Student: The target is a DUF2019 domain-containing protein from Eubacteriales: MEQVQRLIEEFITACMRLQESEEAGDYKTTNLQYDKLKKIRANLRTIGKHAFEEIIPLISNENIYVRYNAAFSIIPIEPEKARNTLNEIANSRGIIAFTSKMTLQEWDNGNLKFD

The starting binder is: MSKLKKKFKNPKFGFYFKMLEAAVDYLEKEVEEVGEDEELDEAVEKIDDKVEDVAENITDEDEIDKALFKLLTEAVGVIDDYKEKKKQ

Computed backbone of the complex, before any changes:
């Protein structure tokens, strides 16, 4: 349980660093944070379904990058919640809103890739 | 193959290139659909001109990605402003 809590905290931190790097135009750091999120998801899956499900509450986090990445992560297990959250983000402004729009389009086209 | 991929000599296509491609494609479709929004047409032409300039004049991989991020920011800004305009 401490391990799961630590991974969720790392997830939130990676999302916040993703926001900082994207706003600064630091594409290398941005790519590193997306890779880190992929590893965090893999670690949670290895622990078990209950651990991965601890991402779900993050779709209500105050940070839009946390909400986006949580929604993306839970598509396979909570598709309705994921879609609703991605739609809400897509209606906002900025690159992350456009990223959410692209994610929805790729999902609807059957082209979305999951790790 | 998209029009954007044809403009670039270096075929490495990172995250920001894919995002810019989608943003430009969205804007070009809106120009065609709307037909007579001079402000939108001018904004899209400026972005297209800057994309062409980057494609022709920047060959360093890191400088290309930096330039693509700046263009993406600008393109998303145009998209956001246009969506706000439609709400009145």
């Amino acid at each position: 349980m401490e391990q799961v809590q630590r991974l969720i905290e790392e997830f939130i931190t990676a999302c916040m660093r993703l926001q900082e790097s994207e706003e600064a135009g630091d594409y290398k750091t941005t790519n590193l944070q997306y890779d880190k999120l992929k590893k965090i998801r893999a670690n949670l899956r290895t622990i078990g379904k209950h651990a991965f499900e601890e991402i779900i509450p993050l779709i209500s986090n105050e940070n839009i990058y946390v909400r986006y990445n949580a929604a993306f992560s839970i598509i396979p297990i909570e598709p309705e919640k994921a879609r609703n959250t991605l739609n809400e983000i897509a209606n906002s402004r900025g690159i992350i809103a456009f990223t959410s729009k692209m994610t929805l389009q790729e999902w609807d086209n059957g082209n979305l890739k999951f790790d | 193959m998209s029009k954007l991929k044809k403009k670039f000599k270096n075929p490495k296509f990172g995250f920001y290139f894919k995002m810019l491609e989608a943003a430009v494609d969205y804007l070009e479709k809106e120009v065609e659909e709307v037909g007579e929004d001079e402000e939108l047409d001018e904004a899209v032409e400026k972005i297209d001109d800057k994309v062409e300039d980057v494609a022709e004049n920047i060959t360093d991989e890191d400088e290309i990605d930096k330039a693509l991020f700046k263009l993406l920011t600008e393109a998303v800004g145009v998209i956001d402003d246009y969506k706000e305009k439609k709400k009145q």

Tutor: Every structure and binding outcome here is a computer prediction, not a measurement.

Student: The first mutant changes binder aspartate 65 to asparagine and aspartate 81 to histidine. Asp65 rests against target Tyr27, and Asp81 forms a salt bridge with target Arg93. What happens?

Tutor: Computed binding hardly moves, so the starting design remains the current lead. Asn65 keeps the Tyr27 contact, while His81 loses the bridge, which therefore seems dispensable.

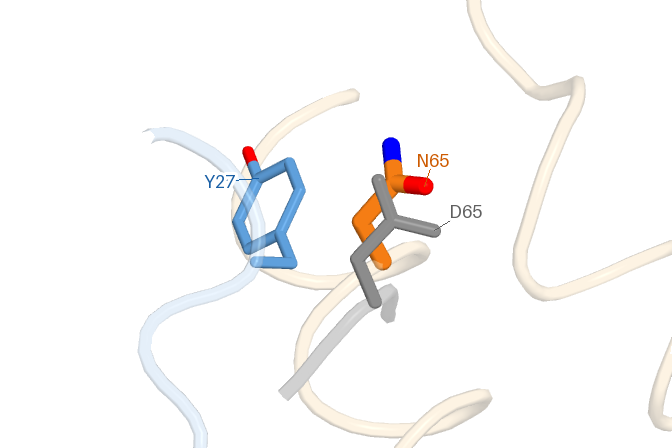
Aspartate 65 to asparagine beside target Tyr27, with the old side chain gray, the new one orange and target residues blue. Throughout, dashed lines are the polar contacts of just the one model drawn; the text follows the consensus of the predictions, so the two can differ.

Student: What about phenylalanine 69 to aspartate? The ring lies against target Glu22, Gly25 and Ile95.

Tutor: The modelled interaction gets far weaker, and no reliable arrangement of the complex emerges. Replacing a greasy ring with a negative charge near Glu22 probably both removes packing and adds repulsion.

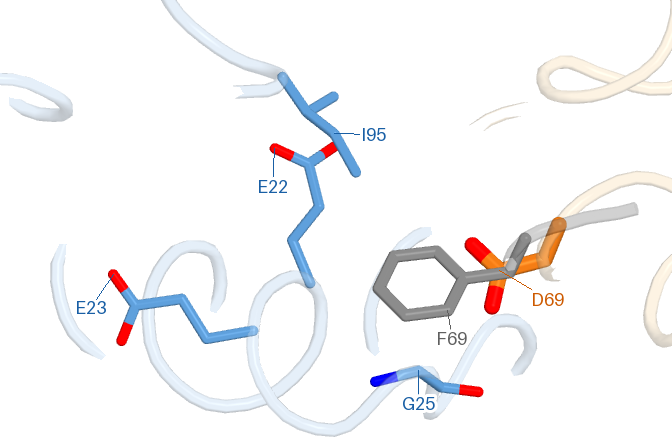
Phenylalanine 69 to aspartate, with target Glu22, Gly25 and Ile95.

Student: And alanine 22 to tyrosine with alanine 23 to isoleucine? Both touch target Phe98, and Ala22 also meets target Met102.

Tutor: That pair scores below the current lead. Tyr22 keeps its neighbors and hydrogen-bonds to target Glu106, but Ile23 only grazes Phe98, and binder Tyr16 loses its packing with target Tyr27. The extra bulk may fit poorly, though neither mutation can be singled out.

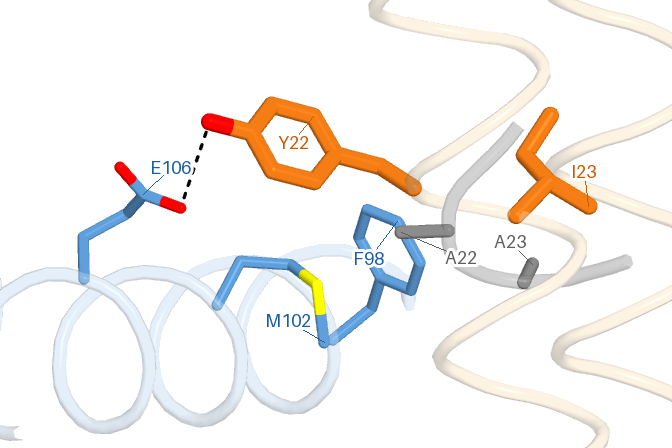
Alanine 22 to tyrosine and alanine 23 to isoleucine, with target Phe98, Met102 and Glu106.

Student: Leucine 72 sits against target Ile95. How does leucine 72 to phenylalanine fare?

Tutor: Computed binding goes up, making this the current lead. Phe72 reaches both Ile95 and Phe98, so the larger ring likely covers that hydrophobic patch better. Binder Tyr16 also gains a hydrogen bond to the backbone of target Gly25, although binder Met19 loosens its contacts.

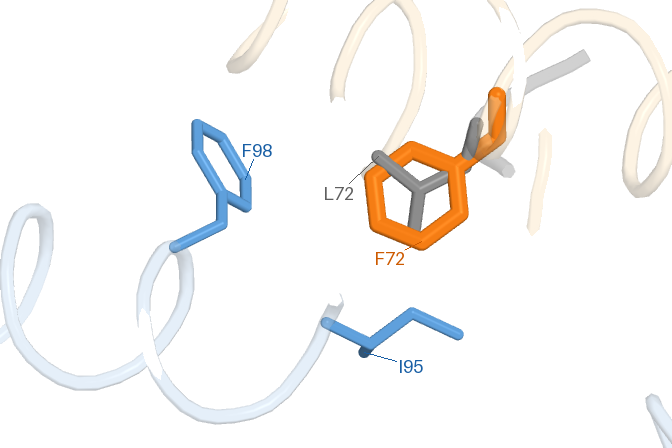
Leucine 72 to phenylalanine, with target Ile95 and Phe98.

Student: What of methionine 19 to leucine with lysine 85 to arginine? Met19 now just brushes target Phe98, and Lys85 has no lasting partner.

Tutor: The calculation strongly disfavors them. Leu19 skims target Phe98 and Thr99, Arg85 stays unengaged, and binder Phe15 and Tyr16 lose their respective contacts with target Tyr27 and Gly25. Branched leucine might disturb nearby packing, but its effect isn't isolated.

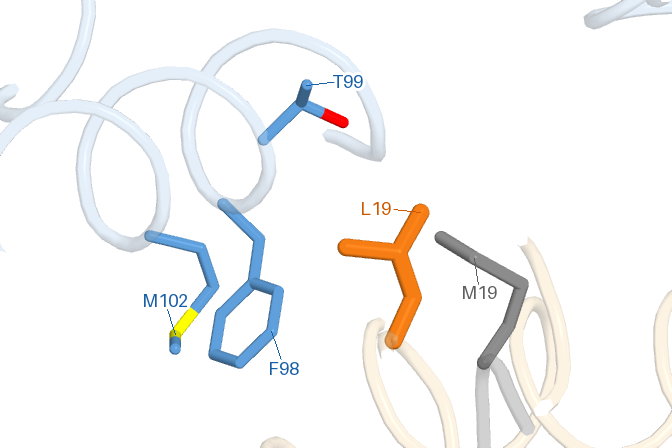
Methionine 19 to leucine, with target Phe98, Thr99 and Met102.

Student: Lysine 29 lightly touches target Gln105. What does lysine 29 to asparagine do?

Tutor: Computed binding drops sharply. Asn29 has no stable target contact, and binder Tyr26 slips off target Phe98. Losing the faint Gln105 contact hardly explains this; asparagine's poor fit in helices may matter more.

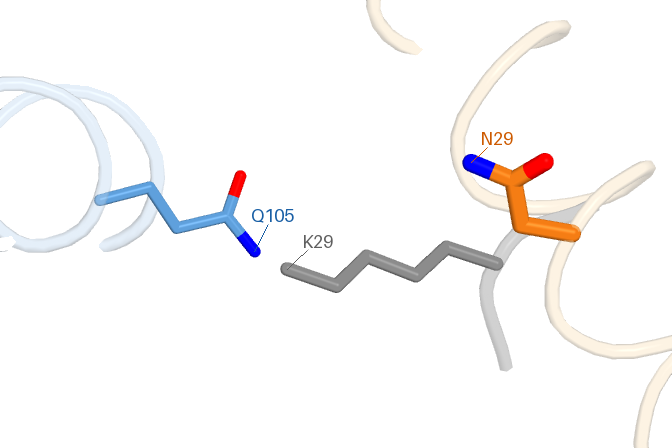
Lysine 29 to asparagine, with target Gln105.

Student: Suppose we combine phenylalanine 69 to isoleucine and aspartate 80 to asparagine. Phe69 covers target Ala24, Gly25 and Ile95. Asp80 touches target Arg93, hydrogen-bonds to the Gly94 backbone and pairs with Lys101.

Tutor: This scores far below the current lead, with no dependable placement of the binder. Losing the flat ring, the negative charge or both could be responsible.

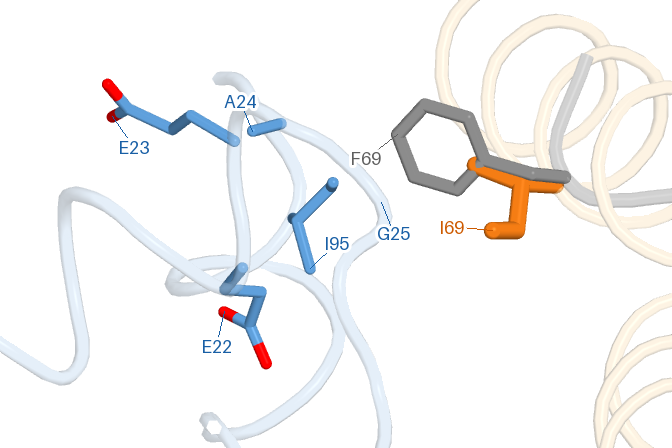
Phenylalanine 69 to isoleucine, laid onto the earlier pose, with target Ala24, Gly25 and Ile95.

Student: How about aspartate 65 to tyrosine with phenylalanine 72 to tyrosine? Asp65 now grazes target Tyr27, while Phe72 contacts target Ile95 and Phe98.

Tutor: The modelled interaction weakens greatly, and the binder shifts. Tyr65 leans on Tyr27, and Tyr72 keeps its neighbors while hydrogen-bonding to target Thr99, but binder Tyr16 leaves target Gly25. Either the added bulk or a hydroxyl in the hydrophobic patch may force that rearrangement.

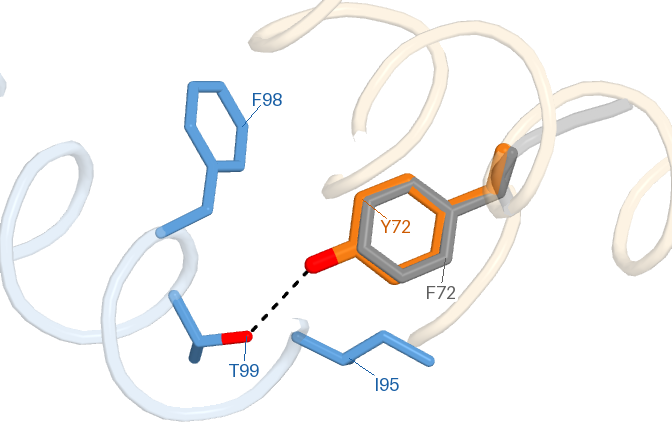
Phenylalanine 72 to tyrosine, with the old binder laid onto the new pose beside target Ile95, Phe98 and Thr99.

Student: Isoleucine 79 nestles against target Phe98 and Lys101. What comes of isoleucine 79 to leucine?

Tutor: Computed binding goes down steeply. Leu79 holds Phe98 but not Lys101, and binder Asp80 loses its salt bridge to that lysine. These side chains are isomers, so the position of the branch appears to matter.

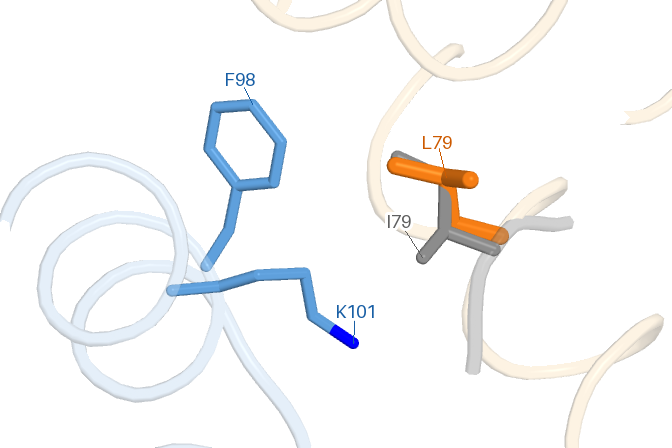
Isoleucine 79 to leucine, with target Phe98 and Lys101.

Student: And isoleucine 79 to methionine, at that same site, together with aspartate 65 to phenylalanine, at the light contact with target Tyr27?

Tutor: The pair is heavily disfavored by the calculation, which finds no trustworthy pose. That fits a need for isoleucine's shape, but the new ring at 65 could also be responsible.

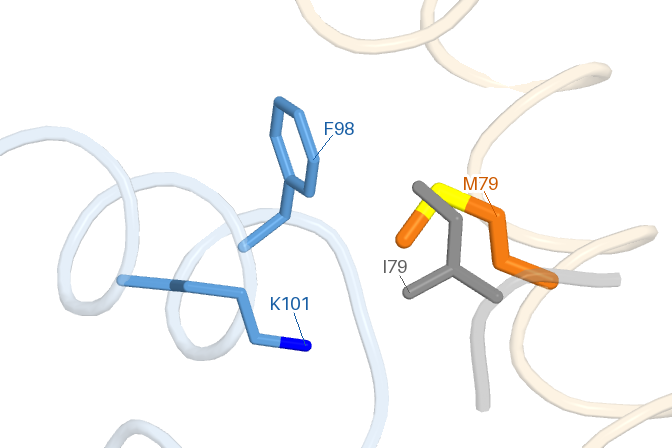
Isoleucine 79 to methionine, with target Phe98 and Lys101.

Student: What about lysine 29 to alanine with valine 76 to isoleucine? Lys29 brushes target Gln105, and Val76 meets target Gly94 and Phe98.

Tutor: They score about level with the current lead, which stays. Ile76 keeps both contacts, and Ala29 makes none. Since alanine suits helices, this supports the idea that asparagine's problem is helix stability. Binder Ile79 also loses target Lys101 here, so that contact alone seems inessential.

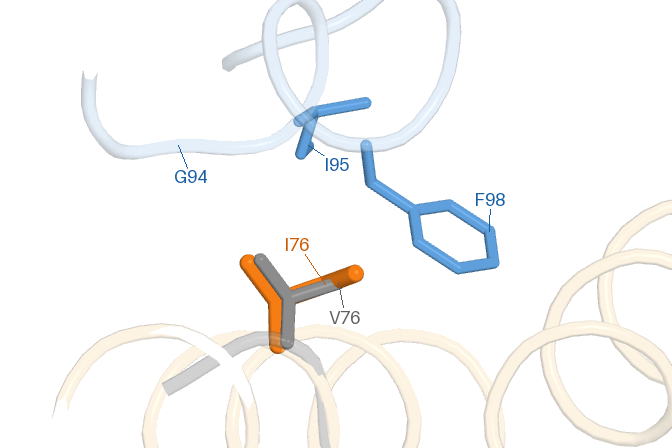
Valine 76 to isoleucine, with target Gly94, Ile95 and Phe98.

Student: Take phenylalanine 15 to leucine with isoleucine 79 to valine. Phe15 lies on target Tyr27, and Ile79 on target Phe98 and Lys101.

Tutor: The modelled interaction becomes much weaker. Leu15 moves to target Tyr34, and Val79 makes no sustained contact. Valine may be too short, though either mutation could contribute.

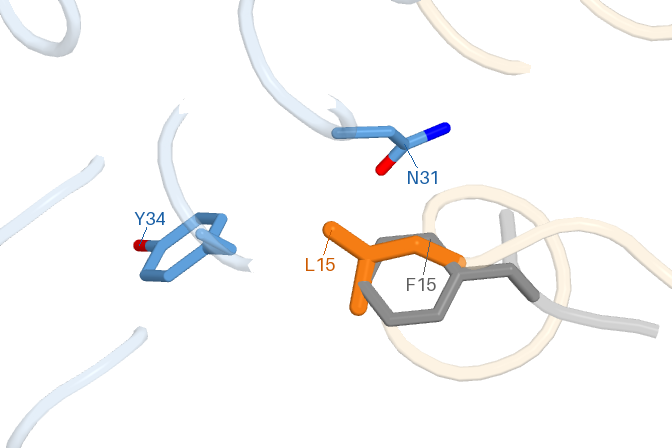
Phenylalanine 15 to leucine, with the old binder laid onto the new pose beside target Asn31 and Tyr34.

Student: How do phenylalanine 13 to glutamate and lysine 83 to glutamate fare? Phe13, in a loop, has no regular target contact, and Lys83 just reaches target Lys101.

Tutor: They score above the current lead and replace it. Glu13 stays off the target, while Glu83 settles against Lys101. Exchanging like charges for opposite ones plausibly helps, although no salt bridge appears and the credit can't be divided.

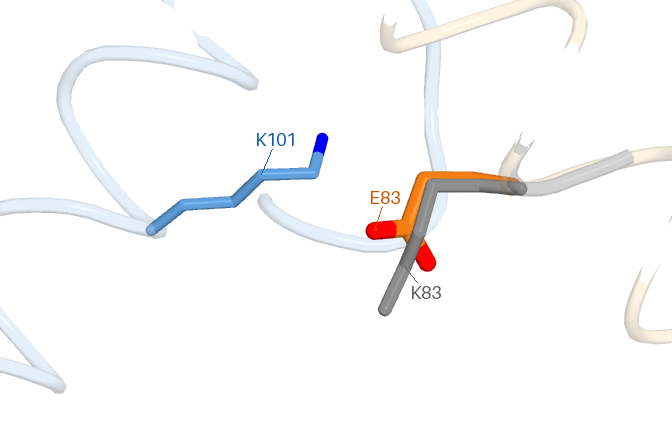
Lysine 83 to glutamate, with target Lys101.

Student: What of phenylalanine 15 to arginine with lysine 86 to methionine? Phe15 touches target Tyr27, and Lys86 has no fixed partner.

Tutor: Computed binding is essentially unchanged, so neither is kept. Arg15 forms a salt bridge with target Glu22 and lies along Tyr27, Thr30 and Tyr34; Met86 stays unengaged. The new contacts may merely compensate for the lost ring.

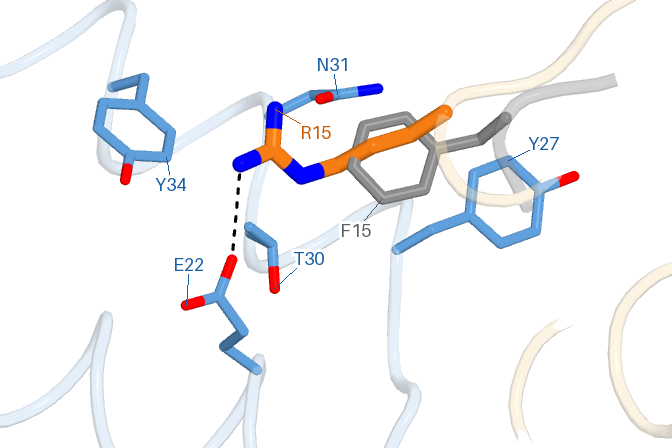
Phenylalanine 15 to arginine, with target Glu22, Tyr27, Thr30 and Tyr34.

Student: And aspartate 80 to tyrosine with glutamate 84 to lysine? Asp80 engages target Arg93, Gly94 and Lys101, and Glu84 forms a salt bridge with Arg93.

Tutor: Computed binding falls a long way, and the binder repositions. Tyr80 rests on target Phe98, Lys84 finds no partner, and both salt bridges vanish. This positively charged part of the target probably prefers acidic neighbors.

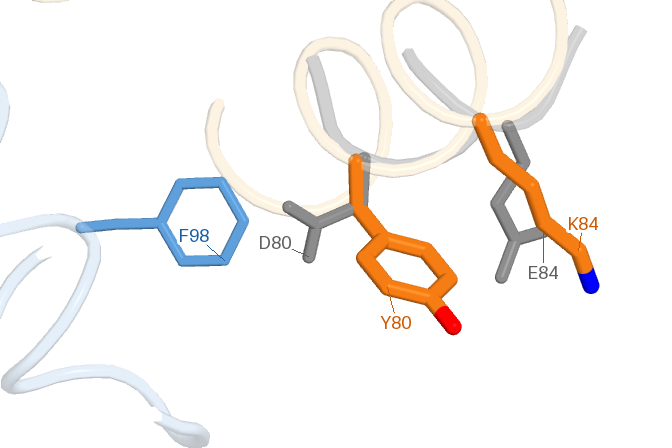
Aspartate 80 to tyrosine and glutamate 84 to lysine, with the old binder laid onto the new pose beside target Phe98.

Student: Lysine 87 hydrogen-bonds to the backbone of target Asn91. What about lysine 87 to serine?

Tutor: The modelled interaction holds about steady, and the current lead stands. Ser87 loses the bond, which, near the binder's end, likely contributes little.

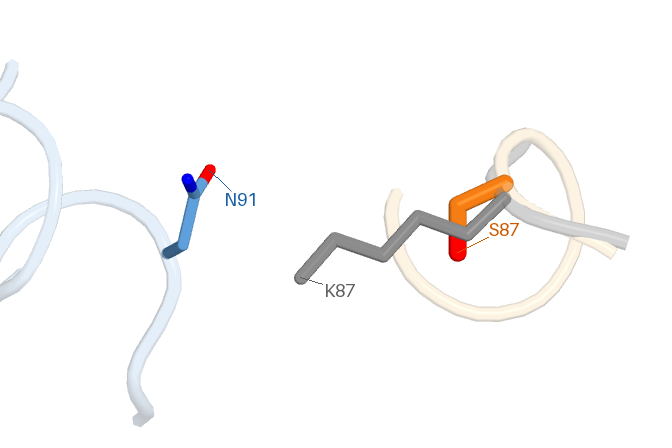
Lysine 87 to serine, with target Asn91.

Student: And isoleucine 58 to valine, in a loop with no persistent target contact?

Tutor: It scores much the same and isn't adopted. Val58 also stays clear of the target, so the missing methyl presumably matters little.

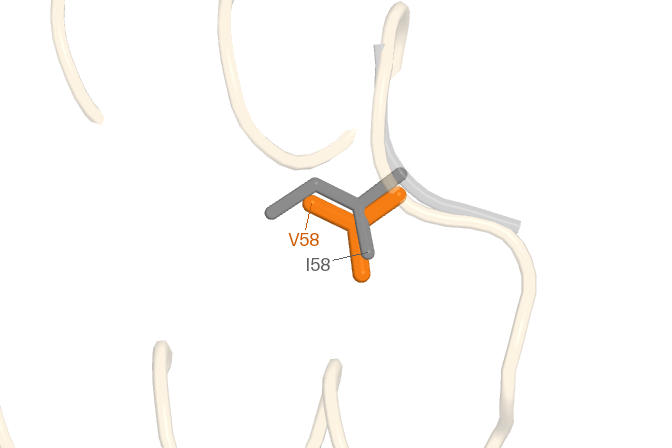
Isoleucine 58 to valine, with no target residue close enough to draw.

Student: Which design comes out best overall?

Tutor: The one carrying leucine 72 to phenylalanine, phenylalanine 13 to glutamate and lysine 83 to glutamate. Its predicted binding is far stronger than the starting design's, with a confidently modelled interface: MSKLKKKFKNPKEGFYFKMLEAAVDYLEKEVEEVGEDEELDEAVEKIDDKVEDVAENITDEDEIDKALFKLFTEAVGVIDDYEEKKKQ

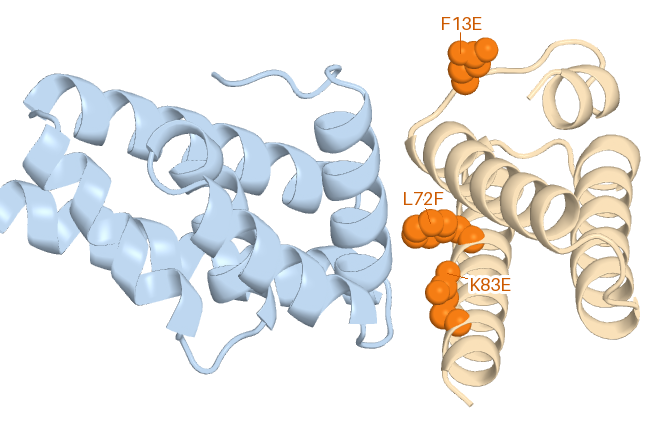
The final complex, with the target pale blue, the binder pale orange and side chains that differ from the start as orange spheres.

Student: So what does this target want from a binder?

Tutor: The predictions favor a closely fitted hydrophobic face around target Ile95 and Phe98: phenylalanine at binder positions 69 and 72, valine or isoleucine at 76, isoleucine at 79, and small residues at 22 and 23 beside Tyr26. Binder Tyr16 and Phe15 meet the target around Gly25 and Tyr27, though arginine seems tolerated at 15. Acidic side chains at binder 80, 83 and 84 appear to suit target Arg93 and Lys101, while the contacts from 81 and 87 look optional.

The calculations argue against aspartate at binder 69, leucine at 79 and asparagine at 29. Less certainly, because they come in paired mutations, they also discourage aromatic residues at 65, tyrosine at 72, leucine at 19 and removing the negative charges at 80 and 84.